Student: Which surface of the target does the binder cover? The target is an amino acid-binding protein from the Terrabacteria group, possibly just one domain of it: MQSLKLSVLPEKYAVWRLSPEEPVPGPVLQGAGFLSITKTNKELSIVCREELVPEHSVTESGWRILKVAGPLDFSLTGILAGLGQPLARQGISIFALSTYNTDYLLVKEEKLDATIAVLKGEGHQFL
The starting binder is an antibody Fv: VH: EVQLVESGGGLVQPGRSLRLSCAASGFDTSGYASHWVRQAPGKGLEWVSGIGALGNYTDYADSVKGRFTISRDNAKNSLYLQMNSLRAEDTALYYCAKSSKIDPRTGKLEYYWGQGTLVTVSS VL: DIQMTQSPSSLSASVGDRVTITCRASQSIYSRLNWFQHKPGKAPKLLIYGASNLQSGVPSRFSGSGSGTDFTLTISSLQPEDFATYYCQQYYPDTPPTFGQGTKLEIK

The two are predicted to dock like this:
Amino acid sequence: MQSLKLSVLPEKYAVWRLSPEEPVPGPVLQGAGFLSITKTNKELSIVCREELVPEHSVTESGWRILKVAGPLDFSLTGILAGLGQPLARQGISIFALSTYNTDYLLVKEEKLDATIAVLKGEGHQFL
Amino acid sequence: EVQLVESGGGLVQPGRSLRLSCAASGFDTSGYASHWVRQAPGKGLEWVSGIGALGNYTDYADSVKGRFTISRDNAKNSLYLQMNSLRAEDTALYYCAKSSKIDPRTGKLEYYWGQGTLVTVSS
Amino acid sequence: DIQMTQSPSSLSASVGDRVTITCRASQSIYSRLNWFQHKPGKAPKLLIYGASNLQSGVPSRFSGSGSGTDFTLTISSLQPEDFATYYCQQYYPDTPPTFGQGTKLEIK
């Protein structure tokens, strides 16, 4: 797999959800930082800065985000697999997202240093 | 085990100030949103103020806006309510409450209350 | 602020009865509603969160329903220990989390 350039977003993030018909709160939509909203017929799944999540939300907290330097060509293959396989061998759970321009990986905060070490060992660079 | 203990209540004249404290023990409060809730004599529960887990967001009931200030010190595991320009209608039992986000693996919401501290505002 | 109106303000019932208490919000709060039980001399206790989710350790005779503006707390078979005042509370994001005025439940 080709060497990639990655950066770590500075804030802590959460993965949480709403029912599909519930509107996303204004502060979540207007808040700074990375925002991902995925709607299915069963859920509205949200990734946002941890402090923007409303209380009493069902929430997976304590994530950090790795961004692959992009844009990535759509014809490229194995980007997420190449990042994920070394991490899986080390027992590091991930949450993966793809956008039009690039890929993002989420890891738990307590696994961030190990993740960086593993990915540097695979030949990737951190900016 | 888990306890929230309010303190700082008492008898005070109108126009004066009090500072309430809520000390937590048996758990780390840094992951919890925190609230002050009061009950005036013969009345129901009234939410007074809230603060986010990181101290990044605060809000107040209209009846106390501009007079009360909520704060937290996560290193001391404590929550505070600075009450200025007190009025007779602020007379109440003041509760500290703390709530977590819900862990989807367990479905558990942690929600804790103290026993309250009495504030009496009287001439 | 979102106004929360409970009905009735008080009621009497016998052990074994089915009891319902209603709560109406002045605007949609979707499912962002808590129900609390408050007994004299005790701290309030969370029964239901998210309109219908039973809190851990709460007996299954308690249930909640509703969404939008109209909500119901039901006790399917009233027990002597259920004598208390019950409060709904909305917690819609970016709003002060207001309580209803309470419903006092008395056991005949």
């Amino acid at each position: 797999m080709q060497s990639l350039k990655l950066s770590v977003l500075p804030e802590k993030y959460a993965v949480w959800r709403l029912s599909p018909e519930e509107p996303v709160p204004g502060p979540v939509l207007q808040g700074a930082g990375f925002l991902s909203i995925t709607k299915t017929n069963k859920e509205l799944s949200i990734v946002c800065r941890e402090e923007l999540v409303p209380e009493h939300s069902v929430t997976e907290s304590g994530w950090r985000i790795l961004k692959v330097a992009g844009p990535l060509d759509f014809s490229l293959t194995g980007i997420l697999a190449g990042l994920g396989q070394p991490l899986a061998r080390q027992g590091i759970s991930i949450f993966a997202l793809s956008t039009y321009n690039t890929d993002y990986l989420l890891v738990k905060e307590e696994k961030l240093d190990a993740t960086i070490a593993v990915l540097k060992g695979e030949g990737h660079q951190f900016l | 085990e888990v306890q929230l203990v309010e303190s700082g209540g008492g008898l005070v004249q109108p126009g004066r100030s009090l500072r309430l404290s809520c000390a937590a023990s048996g758990f780390d409060t840094s992951g919890y949103a925190s609230h002050w809730v009061r009950q005036a004599p013969g009345k129901g529960l009234e939410w007074v103020s809230g603060i986010g887990a990181l101290g990044n967001y605060t809000d107040y009931a209209d009846s106390v806006k501009g007079r009360f200030t909520i704060s937290r010190d996560n290193a001391k595991n404590s929550l505070y309510l600075q009450m200025n320009s007190l009025r007779a209608e602020d007379t109440a039992l003041y509760y500290c409450a703390k709530s977590s986000k819900i862990d989807p693996r367990t479905g558990k919401l942690e929600y804790y209350w103290g026993q309250g501290t009495l504030v009496t505002v009287s001439s | 602020d979102i106004q929360m109106t409970q009905s009735p303000s008080s009621l009497s019932a016998s052990v074994g009865d089915r009891v319902t208490i209603t709560c109406r919000a002045s605007q949609s709060i979707y499912s962002r509603l808590n129900w609390f039980q408050h007994k004299p001399g005790k701290a309030p206790k969370l029964l239901i969160y998210g309109a219908s989710n039973l809190q851990s350790g709460v007996p299954s005779r308690f249930s909640g329903s509703g969404s939008g503006t109209d909500f119901t707390l039901t006790i399917s078979s009233l027990q002597p220990e259920d004598f208390a005042t019950y409060y709904c509370q909305q917690y819609y994001p970016d709003t002060p989390p207001t309580f209803g005025q309470g419903t006092k439940l008395e056991i005949k």

Tutor: It covers an acidic patch centred on the loop from Val53 to Thr59, flanked by Glu51 and Glu60, plus a neighbouring stretch from Glu22 to Pro27. Numbering is sequential along each chain; binder residues carry VH or VL, and all others are the target's. Every structure and effect on binding here comes from computation rather than experiment. Each trial is compared with the incumbent, the best design so far.

Student: Would you keep or drop VH Leu109Ile with VL Tyr30His?

Tutor: Either way; predicted binding hardly shifts, so the incumbent stays. VH Ile109 lies against His56 as the similarly greasy leucine does. VL His30 keeps the tyrosine's contact with Glu22 but lets go of Pro23.

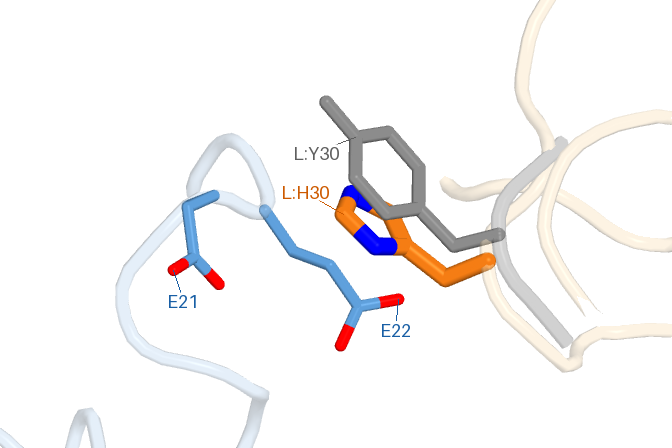
VL Tyr30His near Glu21 and Glu22, with the old binder laid onto the new pose: old side chain gray, new one orange, target residues blue. Throughout, dashed lines are the polar contacts of just the one model drawn; the text follows the consensus of the predictions, so the two can differ.

Student: Would VH Ser100Arg with VL Asn34Arg strengthen the grip?

Tutor: No, the predicted grip is far weaker. Both original residues only graze His56, and the variant cannot be placed reliably on the target. Long arginines may crowd this spot, though neither is tested alone.

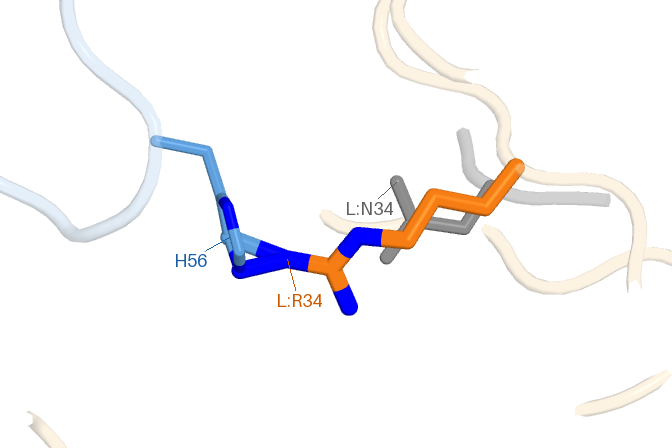
VL Asn34Arg beside His56.

Student: Does VH Lys101Thr with VL Tyr91Gly weaken or strengthen binding?

Tutor: Neither; predicted binding is essentially unchanged, and the incumbent stays. VH Thr101 preserves the lysine's packing against Val53 and Thr59. VL Gly91 gives up most of the tyrosine's contact with His56, but VL Asn34 gains a hydrogen bond to that histidine, perhaps compensating.

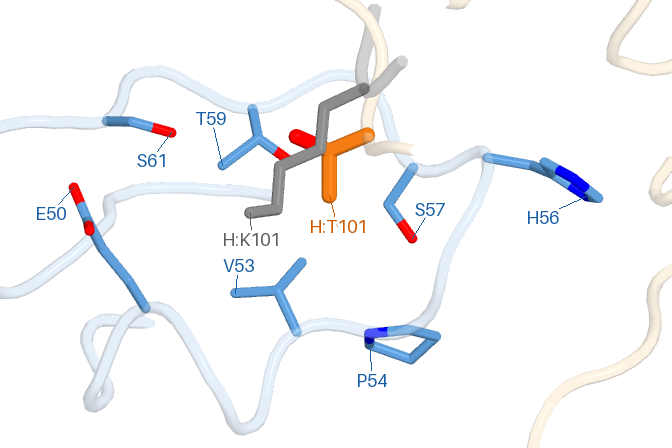
VH Lys101Thr amid Val53, Thr59 and neighbouring target residues.

Student: Keep or drop VH Leu109Ser with VL Tyr30Phe?

Tutor: Drop it; predicted binding suffers badly. No dependable pose emerges. Serine removes the bulk that rests on His56, while phenylalanine retains the ring that meets Glu22 and Pro23. I suspect the serine, though the lost hydroxyl could also matter.

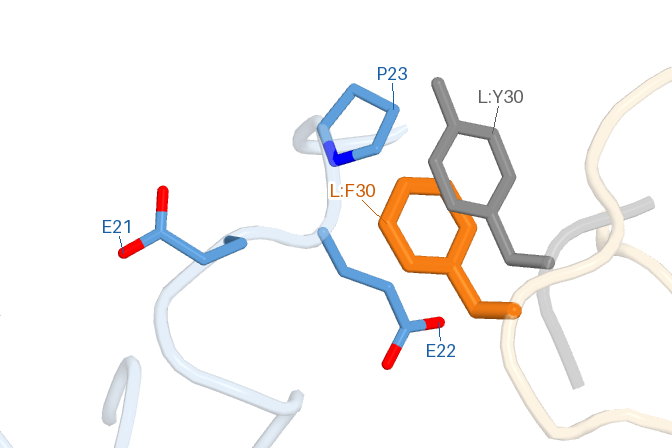
VL Tyr30Phe near Glu21, Glu22 and Pro23.

Student: Would VH Asp103Gly with VH Leu109Thr tighten the hold?

Tutor: No, the modelled hold is much weaker, and the binder's position becomes uncertain. Removing the aspartate should relieve repulsion from Glu60, but glycine may loosen the binder's loop, and threonine offers His56 less nonpolar surface than leucine.

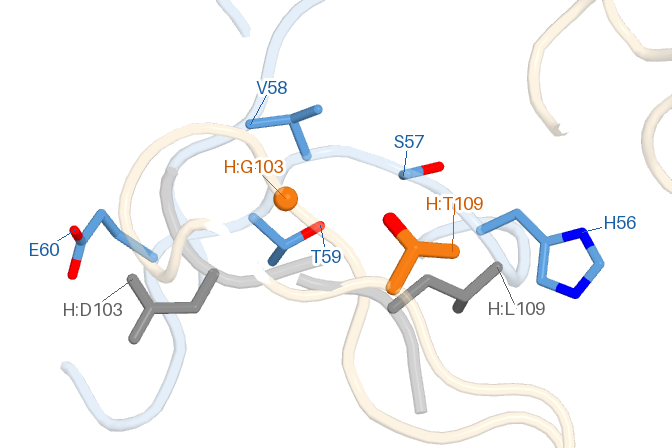
VH Asp103Gly and VH Leu109Thr by the His56 to Glu60 stretch, with the variant laid onto the earlier design's pose.

Student: Does VL Tyr91Val with VL Pro97Lys weaken or strengthen the grip?

Tutor: It strengthens the predicted grip, and this becomes the incumbent. The smaller VL Val91 still packs against His56, and VL Lys97 brings positive charge to the edge of Glu55, where proline makes no lasting contact. Elsewhere, VH Tyr57 meets Pro27 and VH Lys101 hydrogen-bonds to the Glu50 backbone. The credit belongs to the pair.

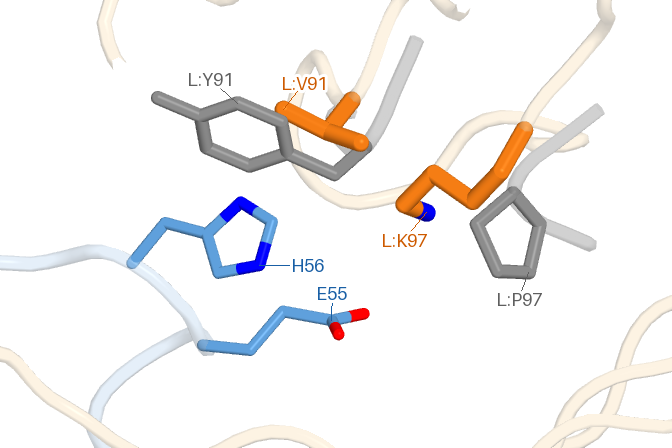
VL Tyr91Val and VL Pro97Lys with Glu55 and His56.

Student: Would you keep VH Lys101Gln with VL Tyr30Arg?

Tutor: Drop it; computed binding falls sharply, with no trustworthy pose. In the incumbent, VH Lys101 touches Glu50, Val53 and Thr59, while VL Tyr30 lies against Glu21 and Glu22 and hydrogen-bonds to the Glu21 backbone. Disturbing both sites together may be too much.

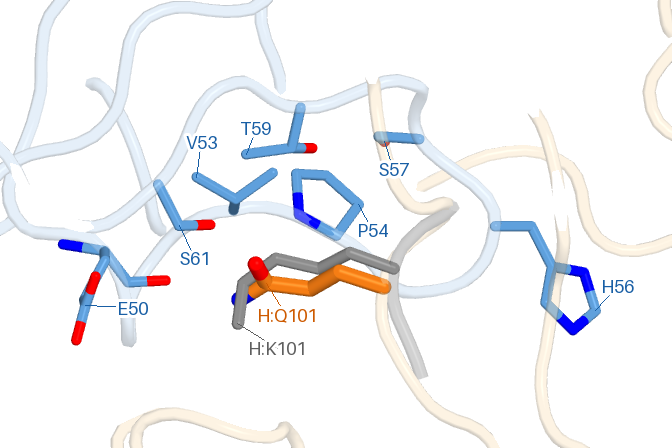
VH Lys101Gln near Glu50, Val53 and Thr59, with the variant laid onto the earlier design's pose.

Student: Would VH Ser100Lys with VH Arg105Gln improve binding?

Tutor: No, it weakens predicted binding. VH Lys100 keeps the serine's backbone hydrogen bond with His56 and adds a salt bridge to Glu50. But VH Gln105 loses the arginine's salt bridge to Glu60. That loss may outweigh both the new bridge and the relief of repulsion from Lys108.

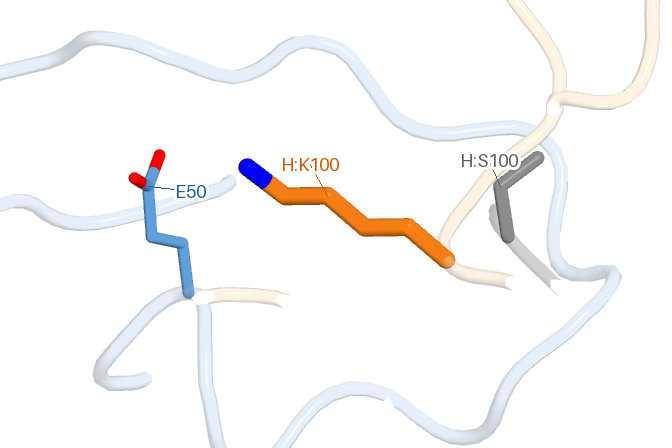
VH Ser100Lys beside Glu50.

Student: Does VL Tyr30Ser with VL Tyr92Asp loosen or tighten the grip?

Tutor: It loosens the predicted grip greatly. VL Ser30 merely brushes Glu22, giving up Glu21, and VL Asp92 loses the ring's contact with Pro23. VL Asp94 also leaves Pro27. Extra negative charge probably suits this acidic surface poorly.

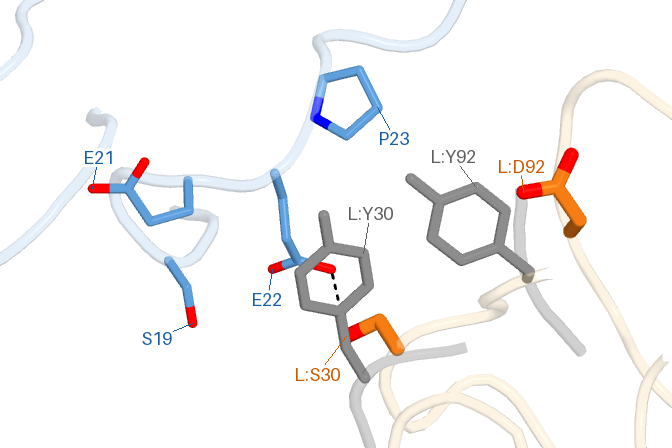
VL Tyr30Ser and VL Tyr92Asp near Ser19, Glu21, Glu22 and Pro23.

Student: Keep or drop VH Lys101Pro with VH Arg105Lys?

Tutor: Drop it; modelled binding suffers heavily. VH Pro101 loses the bond to Glu50 and the packing on Val53, and VH Ser100 loses its backbone bond with His56, suggesting that proline distorts the loop. VH Lys105, though still positive, no longer forms a salt bridge with Glu60.

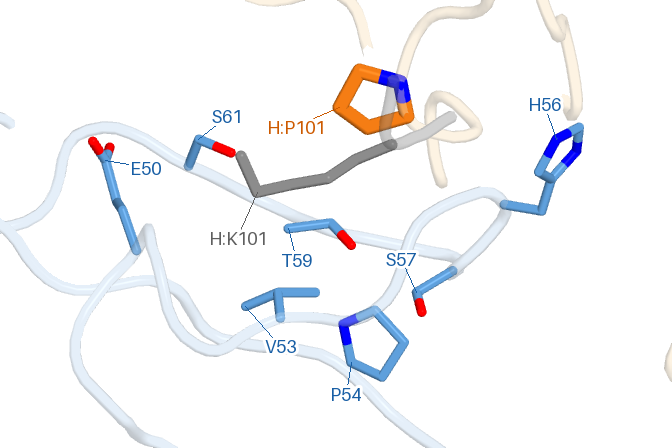
VH Lys101Pro amid Glu50, Val53, His56, Ser57 and Thr59.

Student: Would VH Leu54Ala with VL Tyr30Ser strengthen binding?

Tutor: No, predicted binding stays roughly where it is, and the incumbent stands. VH Ala54 keeps Glu51 but loses Leu52, and VL Ser30 again only skims Glu22. Since the serine is tolerated here, VL Tyr92Asp, or its pairing with the serine, looks the likelier cause of that earlier fall.

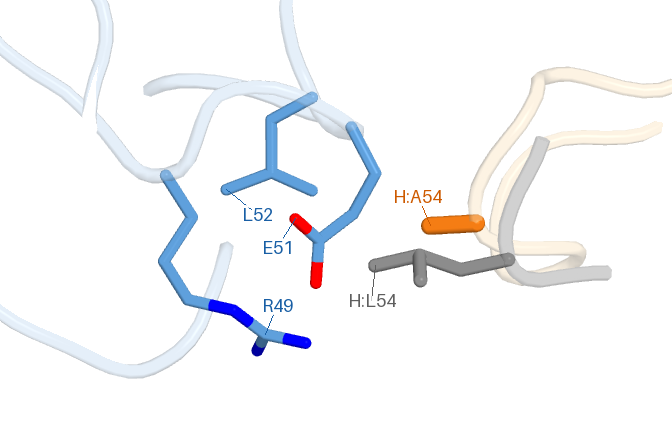
VH Leu54Ala near Arg49, Glu51 and Leu52.

Student: Does VH Leu54Ala with VH Pro104Arg weaken or strengthen the hold?

Tutor: It strengthens the computed hold, giving a new incumbent. The proline packs against Val58, Thr59 and Glu60; VH Arg104 keeps Val58 and adds a salt bridge to Glu60 and a backbone hydrogen bond with Thr59. Unlike proline, arginine has a backbone NH to donate. It probably drives the gain, since VH Ala54, again touching Glu51, appears in the preceding neutral pair.

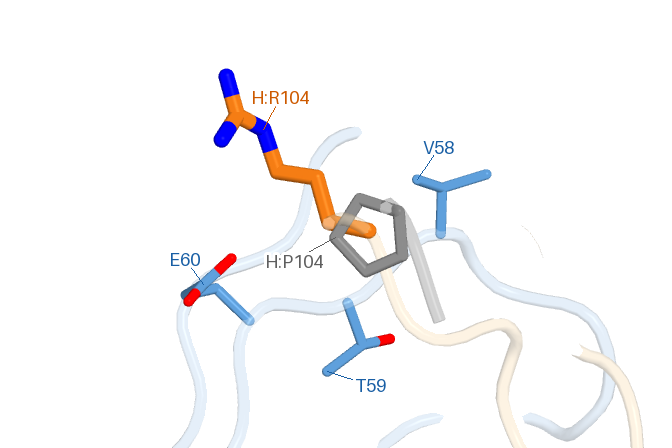
VH Pro104Arg alongside Val58, Thr59 and Glu60.

Student: Would you keep VH Ser100Glu with VH Ile102Thr?

Tutor: Drop it; predicted binding is far worse, and no convincing pose is found. Both original residues bond to the target loop's backbone, and the isoleucine also packs against His56 and Val58. Threonine trims that nonpolar surface, while glutamate adds bulk and a charge this patch may repel.

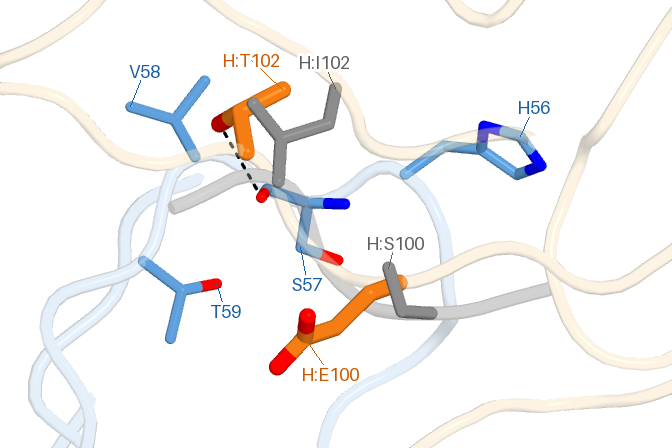
VH Ile102Thr and VH Ser100Glu by His56, Ser57, Val58 and Thr59.

Student: Would VH Lys101Ile with VH Ile102Gly firm up the grip?

Tutor: No, the expected grip is much weaker. VH Ile101 still meets Val53 and Thr59 but loses the bond to Glu50. VH Gly102 retains the backbone bonds with Ser57 and Thr59 yet loses the packing on His56 and Val58. Backbone pairing alone seems insufficient.

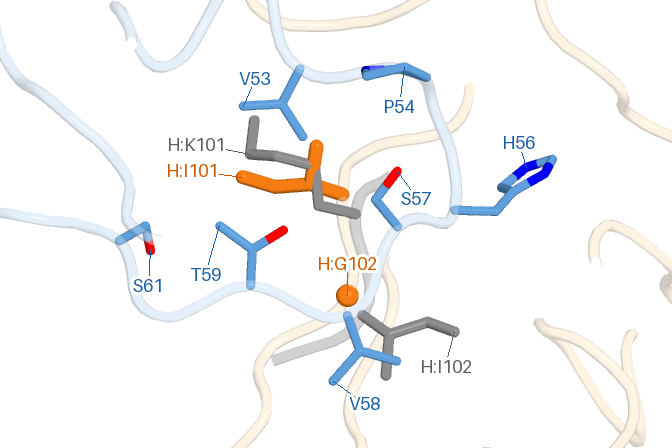
VH Lys101Ile and VH Ile102Gly along the Val53 to Ser61 stretch.

Student: Does VH Leu109Tyr with VL Tyr92Arg weaken or strengthen binding?

Tutor: It strengthens predicted binding, and both changes join the incumbent. VH Tyr109 takes over the leucine's place against His56, offering an aromatic ring to the histidine. VL Arg92, like the tyrosine before it, hardly reaches Pro23, though its charge may suit the acidic surroundings. VL Arg32 gains a hydrogen bond to Ser57, and the VL Gly50 backbone gains one to His56. Neither change is isolated.

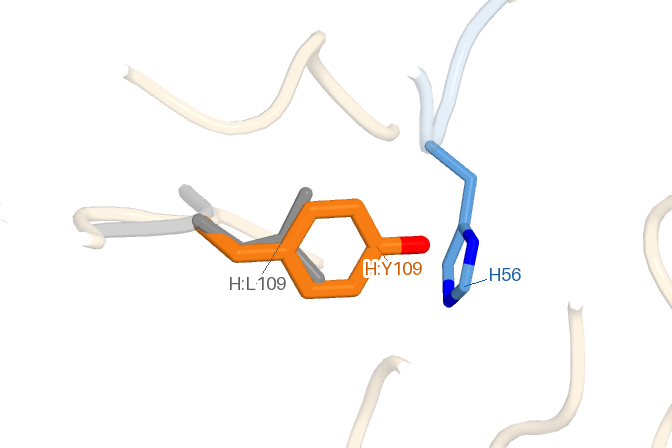
VH Leu109Tyr beside His56.

Student: Keep or drop VH Ala54Pro with VH Asp103Gly?

Tutor: Drop it; computed binding declines steeply. Locally little differs: VH Pro54 still meets Glu51, and VH Gly103 still grazes Thr59. However, VH His35 and VH Ser99 lose their hydrogen bonds to Glu55, and VH Arg104 loses its salt bridge to Glu60. Altered loop shapes could explain this.

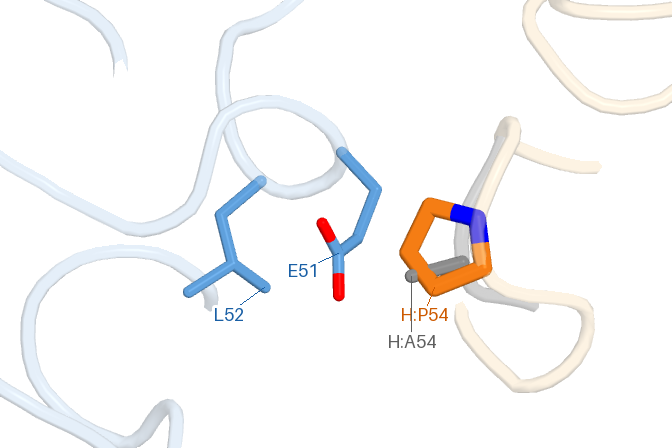
VH Ala54Pro near Glu51 and Leu52.

Student: Would VH Tyr109Asn with VL Ser31Thr strengthen the grip?

Tutor: No, the predicted grip weakens. VH Asn109 loses the ring's packing against His56, and VL Thr31 loses the serine's faint touch there. The hydrogen bonds from VL Asn34 and VL Gly50 to His56 also disappear. Again, a smaller polar residue at VH 109 accompanies a loss.

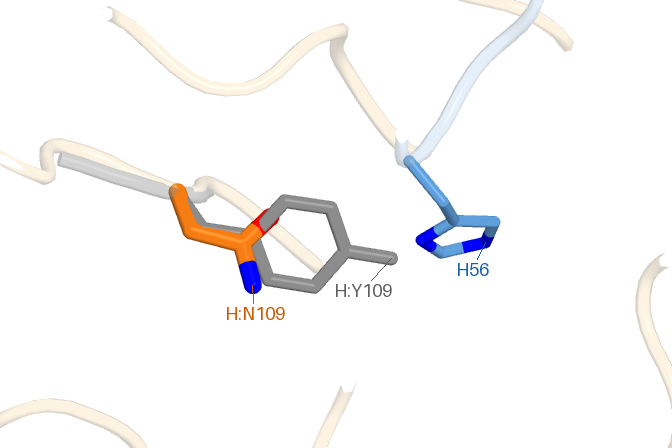
VH Tyr109Asn beside His56.

Student: Which design comes out best overall?

Tutor: The incumbent carrying VH Leu54Ala, VH Pro104Arg, VH Leu109Tyr, VL Tyr91Val, VL Tyr92Arg and VL Pro97Lys. It has a confidently modelled interface and is predicted to bind far better than the start: VH: EVQLVESGGGLVQPGRSLRLSCAASGFDTSGYASHWVRQAPGKGLEWVSGIGAAGNYTDYADSVKGRFTISRDNAKNSLYLQMNSLRAEDTALYYCAKSSKIDRRTGKYEYYWGQGTLVTVSS VL: DIQMTQSPSSLSASVGDRVTITCRASQSIYSRLNWFQHKPGKAPKLLIYGASNLQSGVPSRFSGSGSGTDFTLTISSLQPEDFATYYCQQVRPDTPKTFGQGTKLEIK

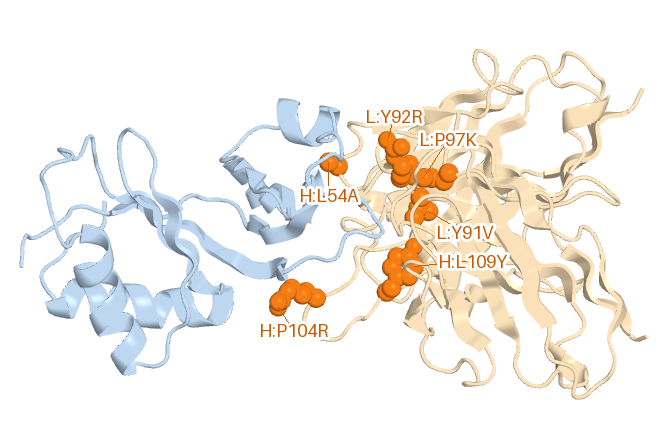
The whole final complex, with the target pale blue, the binder pale orange and side chains that differ from the start as orange spheres.

Student: So what does this target want from a binder?

Tutor: The predictions favor a binder that runs VH 100 to 104 along the target's His56 to Thr59, backbone to backbone, with nonpolar isoleucine at VH 102 covering His56 and Val58. His56 is the hub: it seems to want a large nonpolar or aromatic residue at VH 109, with VL Val91 alongside and hydrogen bonds from VL Asn34 and VL Gly50.

Around that core, they favor arginines at VH 104 and 105 facing Glu60, VL Arg32 facing Glu22, and VH His35 and VH Ser99 bonding to Glu55. Lysine suits VH 101, although threonine is tolerated in one pair. VH 54 and VL 30 can accept smaller side chains.

Avoid small polar residues at VH 109, long charged ones at VH 100, shrinking VH Ile102, proline at VH 101, glycine at VH 103 and added acidic residues. Because every trial pairs its changes, these preferences for single positions remain inferences.